Designing a nanobody against an IS605 OrfB transposase

The binder covers a mostly helical surface of an IS605 OrfB family transposase from Clostridia, where acidic side chains lie beside nonpolar and aromatic ones. The target sequence may represent just one domain of the protein. All structures and binding effects described here are computed, and only experiments could confirm them.

Target: MQTVTLRVKLLKPNKGKLEKMSRMLESYRQACAWFLEQAEILNTTSRTRLNRETYQRARDLFDLNRGTLQCAMLKVLSAKRSSLSQSAGAKRPAHLSLRKQFR

Starting nanobody: QVQLVESGGGLVQPGGSLRLSCAASRSIDDFAAMGWYRQAPGKERESVASHYRRGLITYADSVKGRFTISRDNAKNTVYLQMNSLKPEDTAVYYCTTRDLDTFERSWGQGTQVTVSS

The two are predicted to dock like this:
């Protein structure tokens, strides 16, 4: 009498999908941090300017689709604009905190 | 809050090398990025090198091929190896972090690098 154990496809499809989702989330977080750094370097809140200066590099650097990259760009610019608007009364020549804007 | 402690700056002749270190007061896995900015007298602070959490590394064009950023996760430390130094590399070098969750940027106190004959 022989028993055959099939090991199996359920583990592979579920595990593979979860790993891909995790990689995409981490890639998105990196893209956000990178776009924010680029916006700081360019000293801009303009989506048109940030997109013109960075989009092709972002496509090369991150395995994310166009819509996701656009979302990352908009998120960081919105936060940067809000930070500048709300801190009009205080000068910070060397240090800019965005903590409240990304909550 | 995070404390960042830089070391390794100094005076060096053109063509020389220095290695900067930056120790963080907590795990560097808590940061989306760590890196180095510099500010020369009379100039704006500029990005030099960044090491992102997933391994992406970026460099300013002016330092590519000469500077190398690296991390030691066990020591919560980021390094900047600076080779083939030029007088225009003279600046105060600042370690900086970007928080993974809030994206808040933090800065060290800076370390002076002077490249001069």
């Amino acid at each position: 009498m022989q028993t055959v154990t099939l090991r199996v496809k359920l583990l592979k499809p579920n595990k593979g999908k979860l790993e891909k989702m995790s990689r995409m989330l981490e890639s998105y977080r990196q893209a956000c941090a990178w776009f924010l750094e680029q916006a700081e370097i360019l000293n801009t809140t303009s989506r048109t300017r940030l997109n013109r200066e960075t989009y092709q590099r972002a496509r090369d650097l991150f395995d994310l689709n166009r819509g996701t990259l656009q979302c990352a760009m908009l998120k960081v610019l919105s936060a940067k604009r809000s930070s500048l608007s709300q801190s009009a009364g205080a000068k910070r020549p060397a240090h800019l905190s965005l903590r409240k804007q990304f909550r | 809050q995070v404390q960042l402690v830089e070391s390794g700056g100094g005076l060096v002749q053109p063509g020389g090398s220095l290695r900067l270190s930056c120790a963080a007061s907590r795990s560097i896995d808590d940061f989306a990025a760590m890196g180095w900015y510099r500010q020369a007298p009379g100039k704006e602070r500029e990005s030099v090198a960044s090491h992102y959490r997933r391994g992406l590394i970026t460099y300013a064009d002016s330092v590519k091929g000469r500077f190398t950023i690296s991390r030691d996760n066990a020591k919560n430390t980021v390094y900047l190896q600076m080779n083939s130094l030029k007088p225009e590399d003279t600046a105060v070098y600042y370690c900086t972090t970007r928080d993974l969750d809030t994206f808040e940027r933090s800065w060290g106190q800076g370390t002076q690098v002077t490249v001069s004959s």

Residues are numbered sequentially along each chain, without an antibody numbering scheme. In the starting model, the binder's framework residues Tyr37 and Ser47 and its CDR2 residues Ser50 and Tyr52 hydrogen-bond to target Glu37. Binder Arg53 pairs with target Glu26, while the CDR3 arginines, Arg98 and Arg105, pair with target Glu40. Each candidate makes one or more swaps in the best design so far, called the incumbent.

1. L56W/F103I comes out far behind the starting design in the prediction. In the incumbent, CDR2 Leu56 rests against target Phe62, and CDR3 Phe103 lies on target Cys32, Leu36 and Phe102. The candidate enlarges one nonpolar side chain and shrinks the other. It cannot be placed reliably on the target, so there are no new contacts to interpret and neither swap can be singled out.

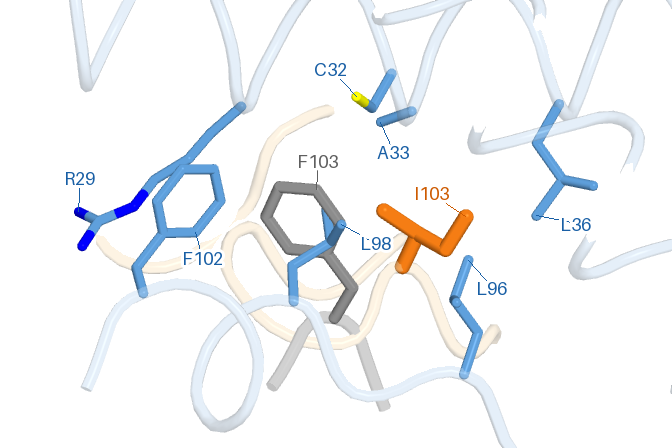
F103I near target Cys32, Leu36 and Phe102, with the old side chain in gray, the new one in orange and target residues in blue. Throughout, dashed lines are the polar contacts of just the one model drawn; the text goes by what most predictions agree on, which may be fewer bonds.

2. With L100M, the prediction is about level. This CDR3 position only grazes target Arg29, whether it holds leucine or methionine. Binder Asp101 gains a salt bridge to Arg29, while binder Arg54 loses its hydrogen bond to the backbone of target Arg23 and binder Leu56 leaves target Phe62. The incumbent stays.

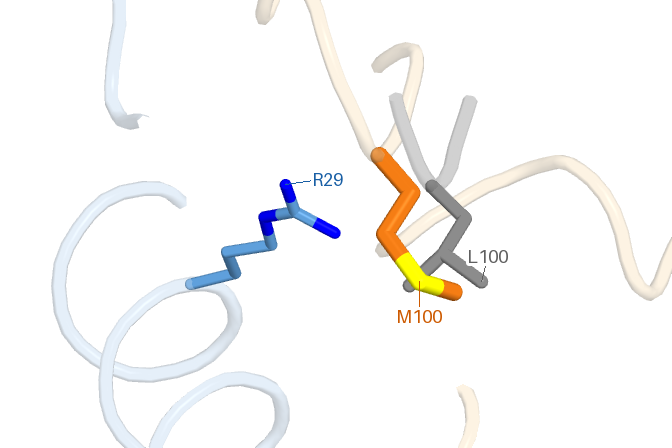
L100M beside target Arg29.

3. L100F/F103I falls behind in the prediction. An aromatic ring replaces the binder leucine that brushes target Arg29, and isoleucine again replaces the ring lying on target Cys32 and Leu36. No dependable binding arrangement emerges. Sharing F103I with candidate 1 makes that swap a suspect, though it is not tested alone.

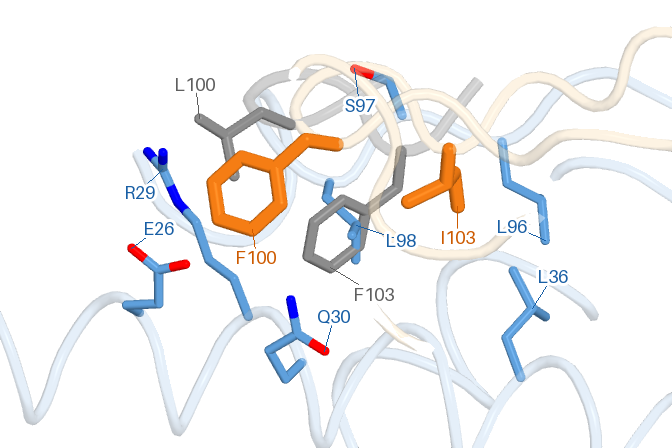
L100F/F103I with target Arg29, Leu36 and Leu98.

4. The prediction puts D101N/E104N far behind. Neither of these CDR3 residues has a steady target contact in the incumbent, yet replacing both acids with neutral amides leaves the complex uncertain. The contacts do not explain this, although an effect on loop shape or overall charge is possible.

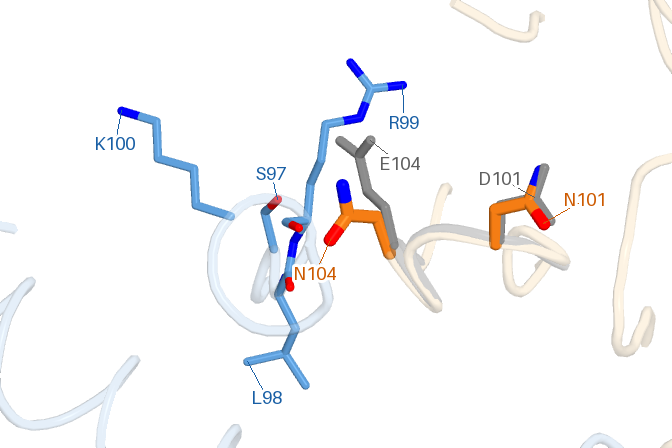
D101N/E104N laid onto the earlier design's pose, near target Leu98, Arg99 and Lys100.

5. Y52P/F103P also comes out far behind in the prediction. Binder Tyr52 lies across target Gln30, Ala33 and Trp34 and hydrogen-bonds to target Glu37, while binder Phe103 covers the patch around target Leu36. The prolines remove both rings and constrain the backbone of both loops. Either effect could explain why the model finds no convincing placement.

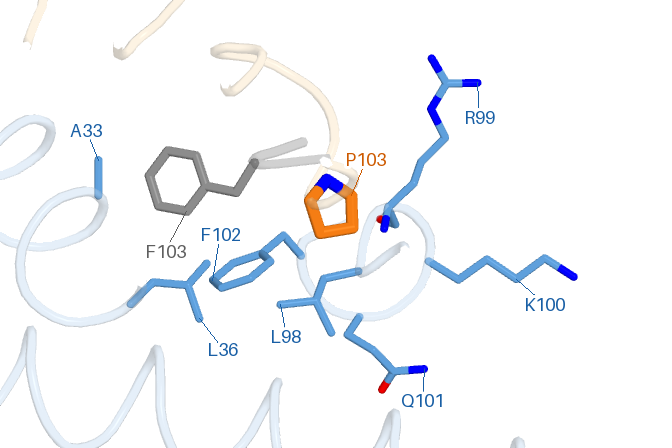
F103P laid onto the earlier design's pose, near target Ala33, Leu36 and Phe102.

6. For S50G/Y52R, the predicted result is far behind the incumbent. Both original CDR2 residues offer a hydroxyl to target Glu37. Glycine has no side chain to do this, and arginine, though complementary in charge, may be a poor substitute for a ring against target Ala33 and Trp34. The binder's position is unresolved, and the two effects cannot be separated.

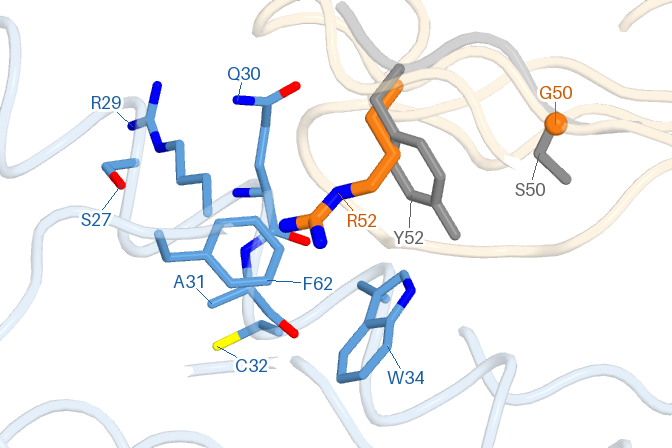
S50G/Y52R laid onto the earlier design's pose, near target Gln30, Trp34 and Phe62.

7. R98K, a single conservative swap, lands far behind in the prediction. Binder Arg98 leans on target Leu36 and forms a salt bridge with target Glu40, whereas the lysine version has no trustworthy pose. Positive charge alone is evidently insufficient. Arginine's longer reach and flat guanidinium group, which can donate several hydrogen bonds, may be what suits this site.

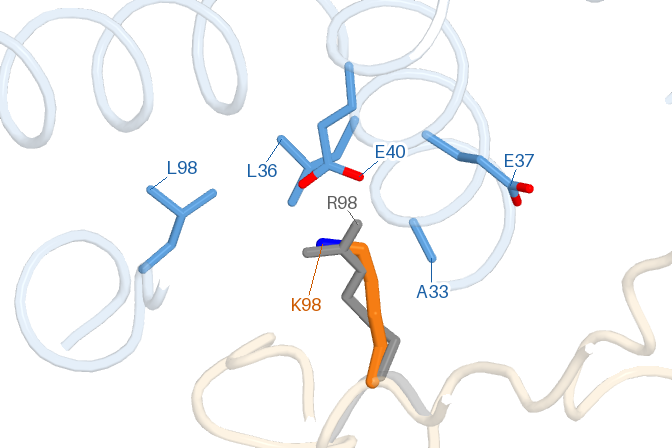
R98K laid onto the earlier design's pose, with target Leu36, Glu37 and Glu40.

8. D101M/T102Y trails far behind in the prediction. In the incumbent's CDR3, Asp101 has no lasting target partner and Thr102 only skims target Leu98. With the larger, less polar replacements, no reliable complex is found, and the old contacts give little clue why. Like candidate 4, this one removes Asp101, but in both cases a second swap could be responsible.

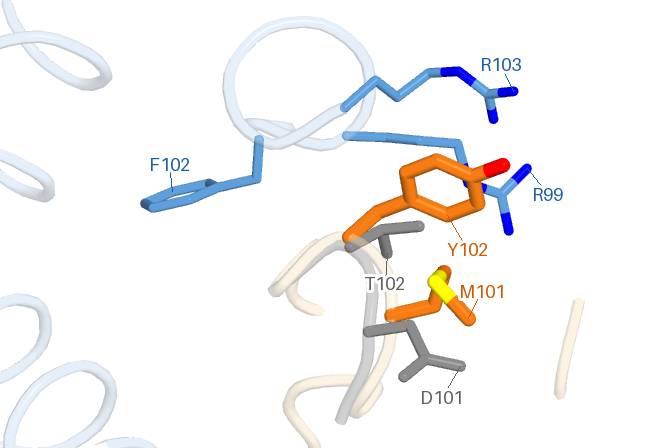
D101M/T102Y laid onto the earlier design's pose, near target Arg99, Phe102 and Arg103.

9. F103V comes out behind in the prediction. Valine keeps contact with target Leu36 but gives up Cys32 and Phe102, meeting target Leu96, Ser97 and Leu98 instead. Binder Arg54 also loses its hydrogen bond to the target backbone. This swap isolates position 103 and suggests that a small branched side chain fills the patch less well than a broad ring.

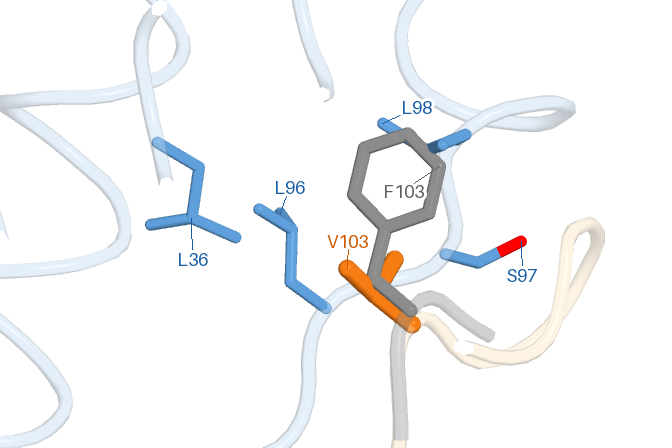
F103V with target Leu36, Leu96, Ser97 and Leu98, the old binder laid onto the new pose.

10. R98Y finishes behind in the prediction. Tyrosine gives up the salt bridge but touches target Ala33, Leu36 and Glu37, hydrogen-bonding to Glu40 and to the backbone of Glu37. The binder shifts: its Tyr37 loses the bond to Glu37, its Phe103 leaves Leu36 for target Lys75, and its Trp107 meets target Phe102. Taken with R98K, this suggests that the site favors arginine's combination of charge and shape.

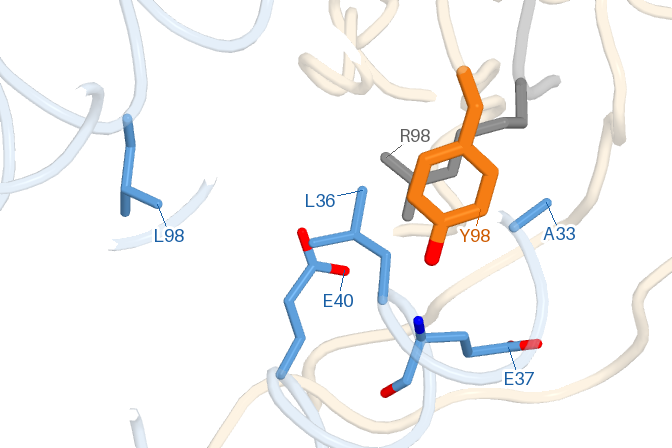
R98Y with target Ala33, Leu36, Glu37 and Glu40.

11. L56F/F103W draws about level in the prediction. Binder Phe56 adds target Trp34 and Leu61 to the existing Phe62 contact. Binder Trp103 keeps target Cys32 and Leu36 and trades Phe102 for Lys75, Val76 and Ala79. Elsewhere, binder Asp101 pairs with target Arg29, but binder Tyr52 leaves target Ala33 and binder Arg54 loses its backbone partner. Gains and losses may cancel, and neither swap is carried forward.

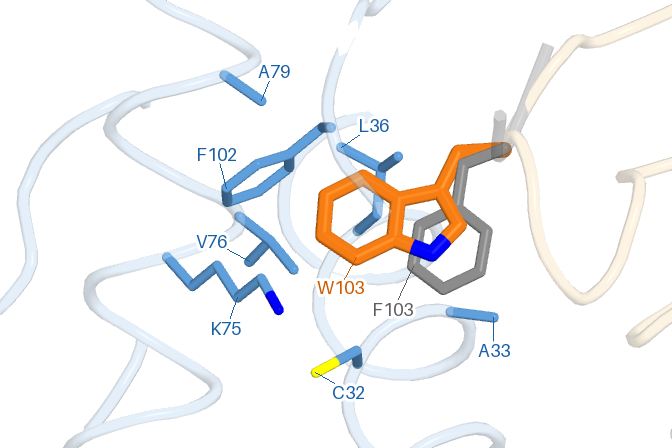
F103W among target Cys32, Leu36, Lys75, Val76 and Ala79.

12. L56V makes no real difference in the prediction. The shorter CDR2 side chain still reaches target Phe62 and also touches Leu61, so this nonpolar spot appears to tolerate a modest reduction in size. The starting design remains the incumbent.

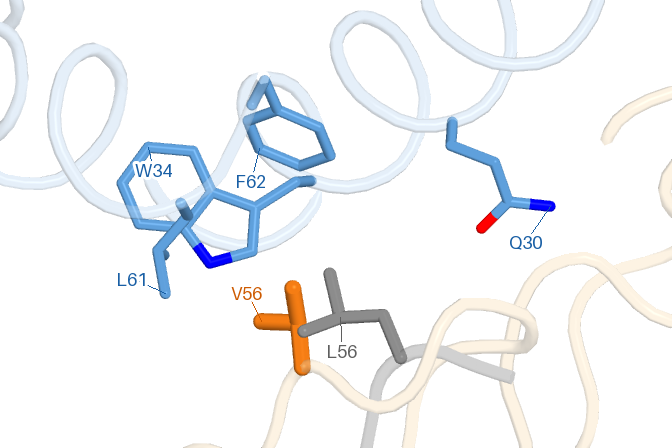
L56V with target Trp34, Leu61 and Phe62.

13. R54Y comes out ahead in the prediction. Like arginine, the CDR2 tyrosine lies against target Glu26 and Gln30. The hydrogen bond to the backbone of target Arg23 is lost, but the backbones of binder Tyr54, Gly55 and Leu56 now all hydrogen-bond to Gln30. The ring probably helps seat the loop where its main chain can meet the glutamine's amide. This candidate becomes the incumbent.

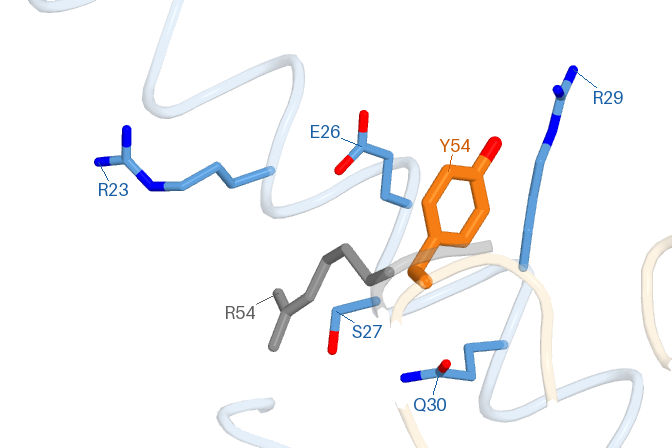
R54Y with target Arg23, Glu26 and Gln30.

14. A33V/L56W, built on the Tyr54 design, drops behind in the prediction. CDR1 Val33 touches target Glu37, where alanine had no steady contact. Binder Trp56 keeps target Trp34 but exchanges Gln30 and Phe62 for Arg57 and Leu61, losing the backbone bond to Gln30. The binder moves, and despite fresh contacts elsewhere, its Tyr52 leaves target Gln30 and Ala33 and its Tyr37 loses the bond to Glu37. Added bulk at either position may displace it.

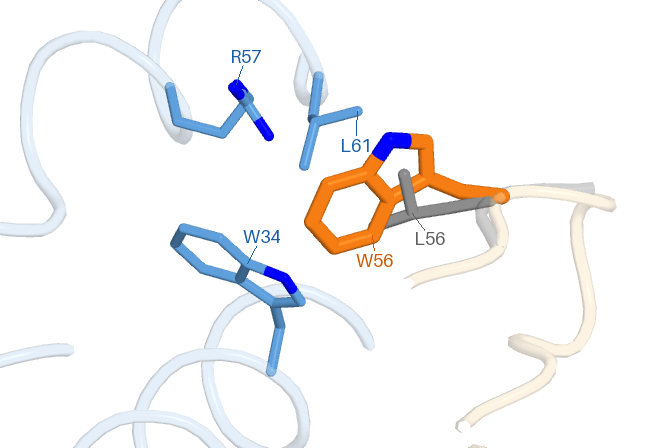
L56W with target Trp34, Arg57 and Leu61, the old binder laid onto the new pose.

15. F103W/E104T moves ahead of the Tyr54 design in the prediction. In that incumbent, binder Phe103 touches target Cys32, Ala33, Leu36 and Leu98, and binder Glu104 hydrogen-bonds to target His95. Tryptophan spans from Cys32 and Leu36 to target Lys75, Val76 and Ala79, while threonine has no steady partner. The larger ring is a plausible cause, but it made the same contacts in candidate 11 without a net gain, so credit belongs to the pair. Both swaps enter the incumbent.

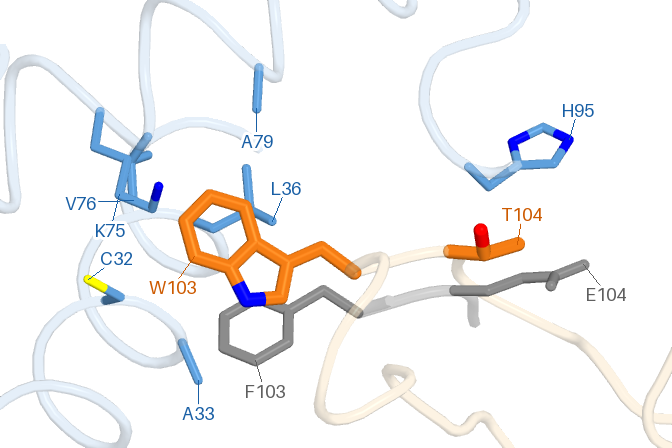
F103W/E104T with target Cys32, Leu36, Lys75, Val76, Ala79 and His95.

16. L56A/W103L comes out far behind in the prediction. Binder Ala56 retains none of leucine's contacts with target Gln30, Trp34 and Phe62, and binder Leu103 reaches only target Ala33 and Leu36. The pose shifts, drawing binder Tyr52 off Gln30 and Ala33 and binder Tyr37 off target Glu37. Shrinking both side chains probably removes too much nonpolar contact, though their shares are unknown. The incumbent stays.

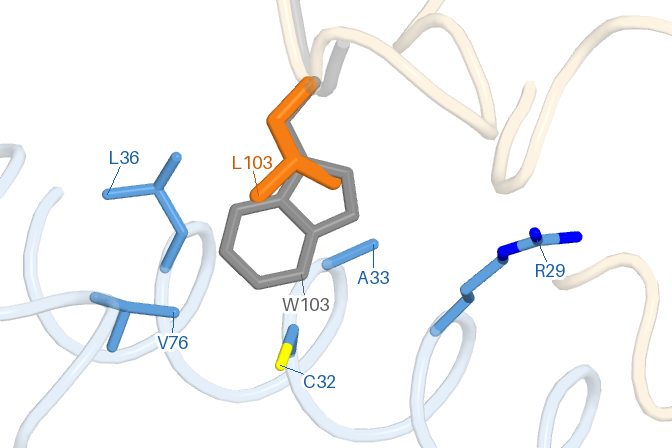
W103L with target Ala33, Leu36 and Val76, the old binder laid onto the new pose.

The best design overall is candidate 15, carrying R54Y/F103W/E104T. It comes out far ahead of the start in the prediction, with a confidently modelled interface.

Final nanobody: QVQLVESGGGLVQPGGSLRLSCAASRSIDDFAAMGWYRQAPGKERESVASHYRYGLITYADSVKGRFTISRDNAKNTVYLQMNSLKPEDTAVYYCTTRDLDTWTRSWGQGTQVTVSS

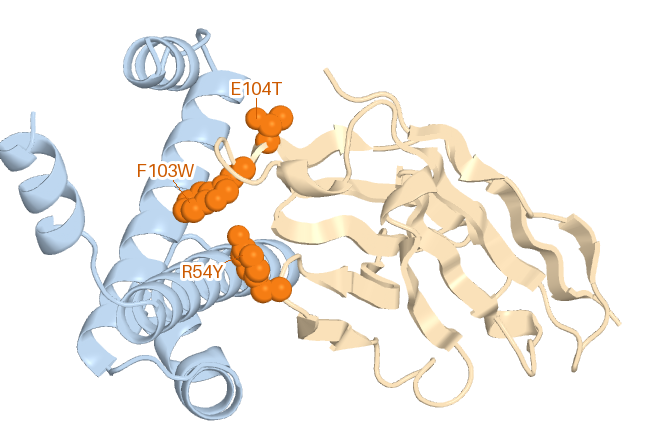
The whole final complex, with the target in pale blue, the binder in pale orange and the side chains that differ from the start as orange spheres.

Against this target, the predictions favor a binder that grips the helix running from Glu26 to Glu40 with both CDR2 and CDR3. In CDR2, they favor tyrosine at 54, with the backbone of residues 54 to 56 bonded to target Gln30. They also retain Tyr52 over target Ala33 and Trp34, and a medium-sized nonpolar side chain at 56 against target Phe62.

In CDR3, the predictions favor arginine specifically at 98. Together with binder Arg105, it pairs with target Glu37 and Glu40, while framework Tyr37 adds a hydrogen bond to Glu37. Position 103 is best served by a large aromatic ring over target Cys32 and Leu36. In the best design this is a tryptophan that reaches target Lys75, Val76 and Ala79, accompanied by Thr104.

The predictions argue against lysine or tyrosine at binder position 98 and small aliphatic side chains at 103. With less certainty, because these swaps come only in pairs, they also argue against tryptophan or alanine at 56 and against replacing Tyr52 or Asp101.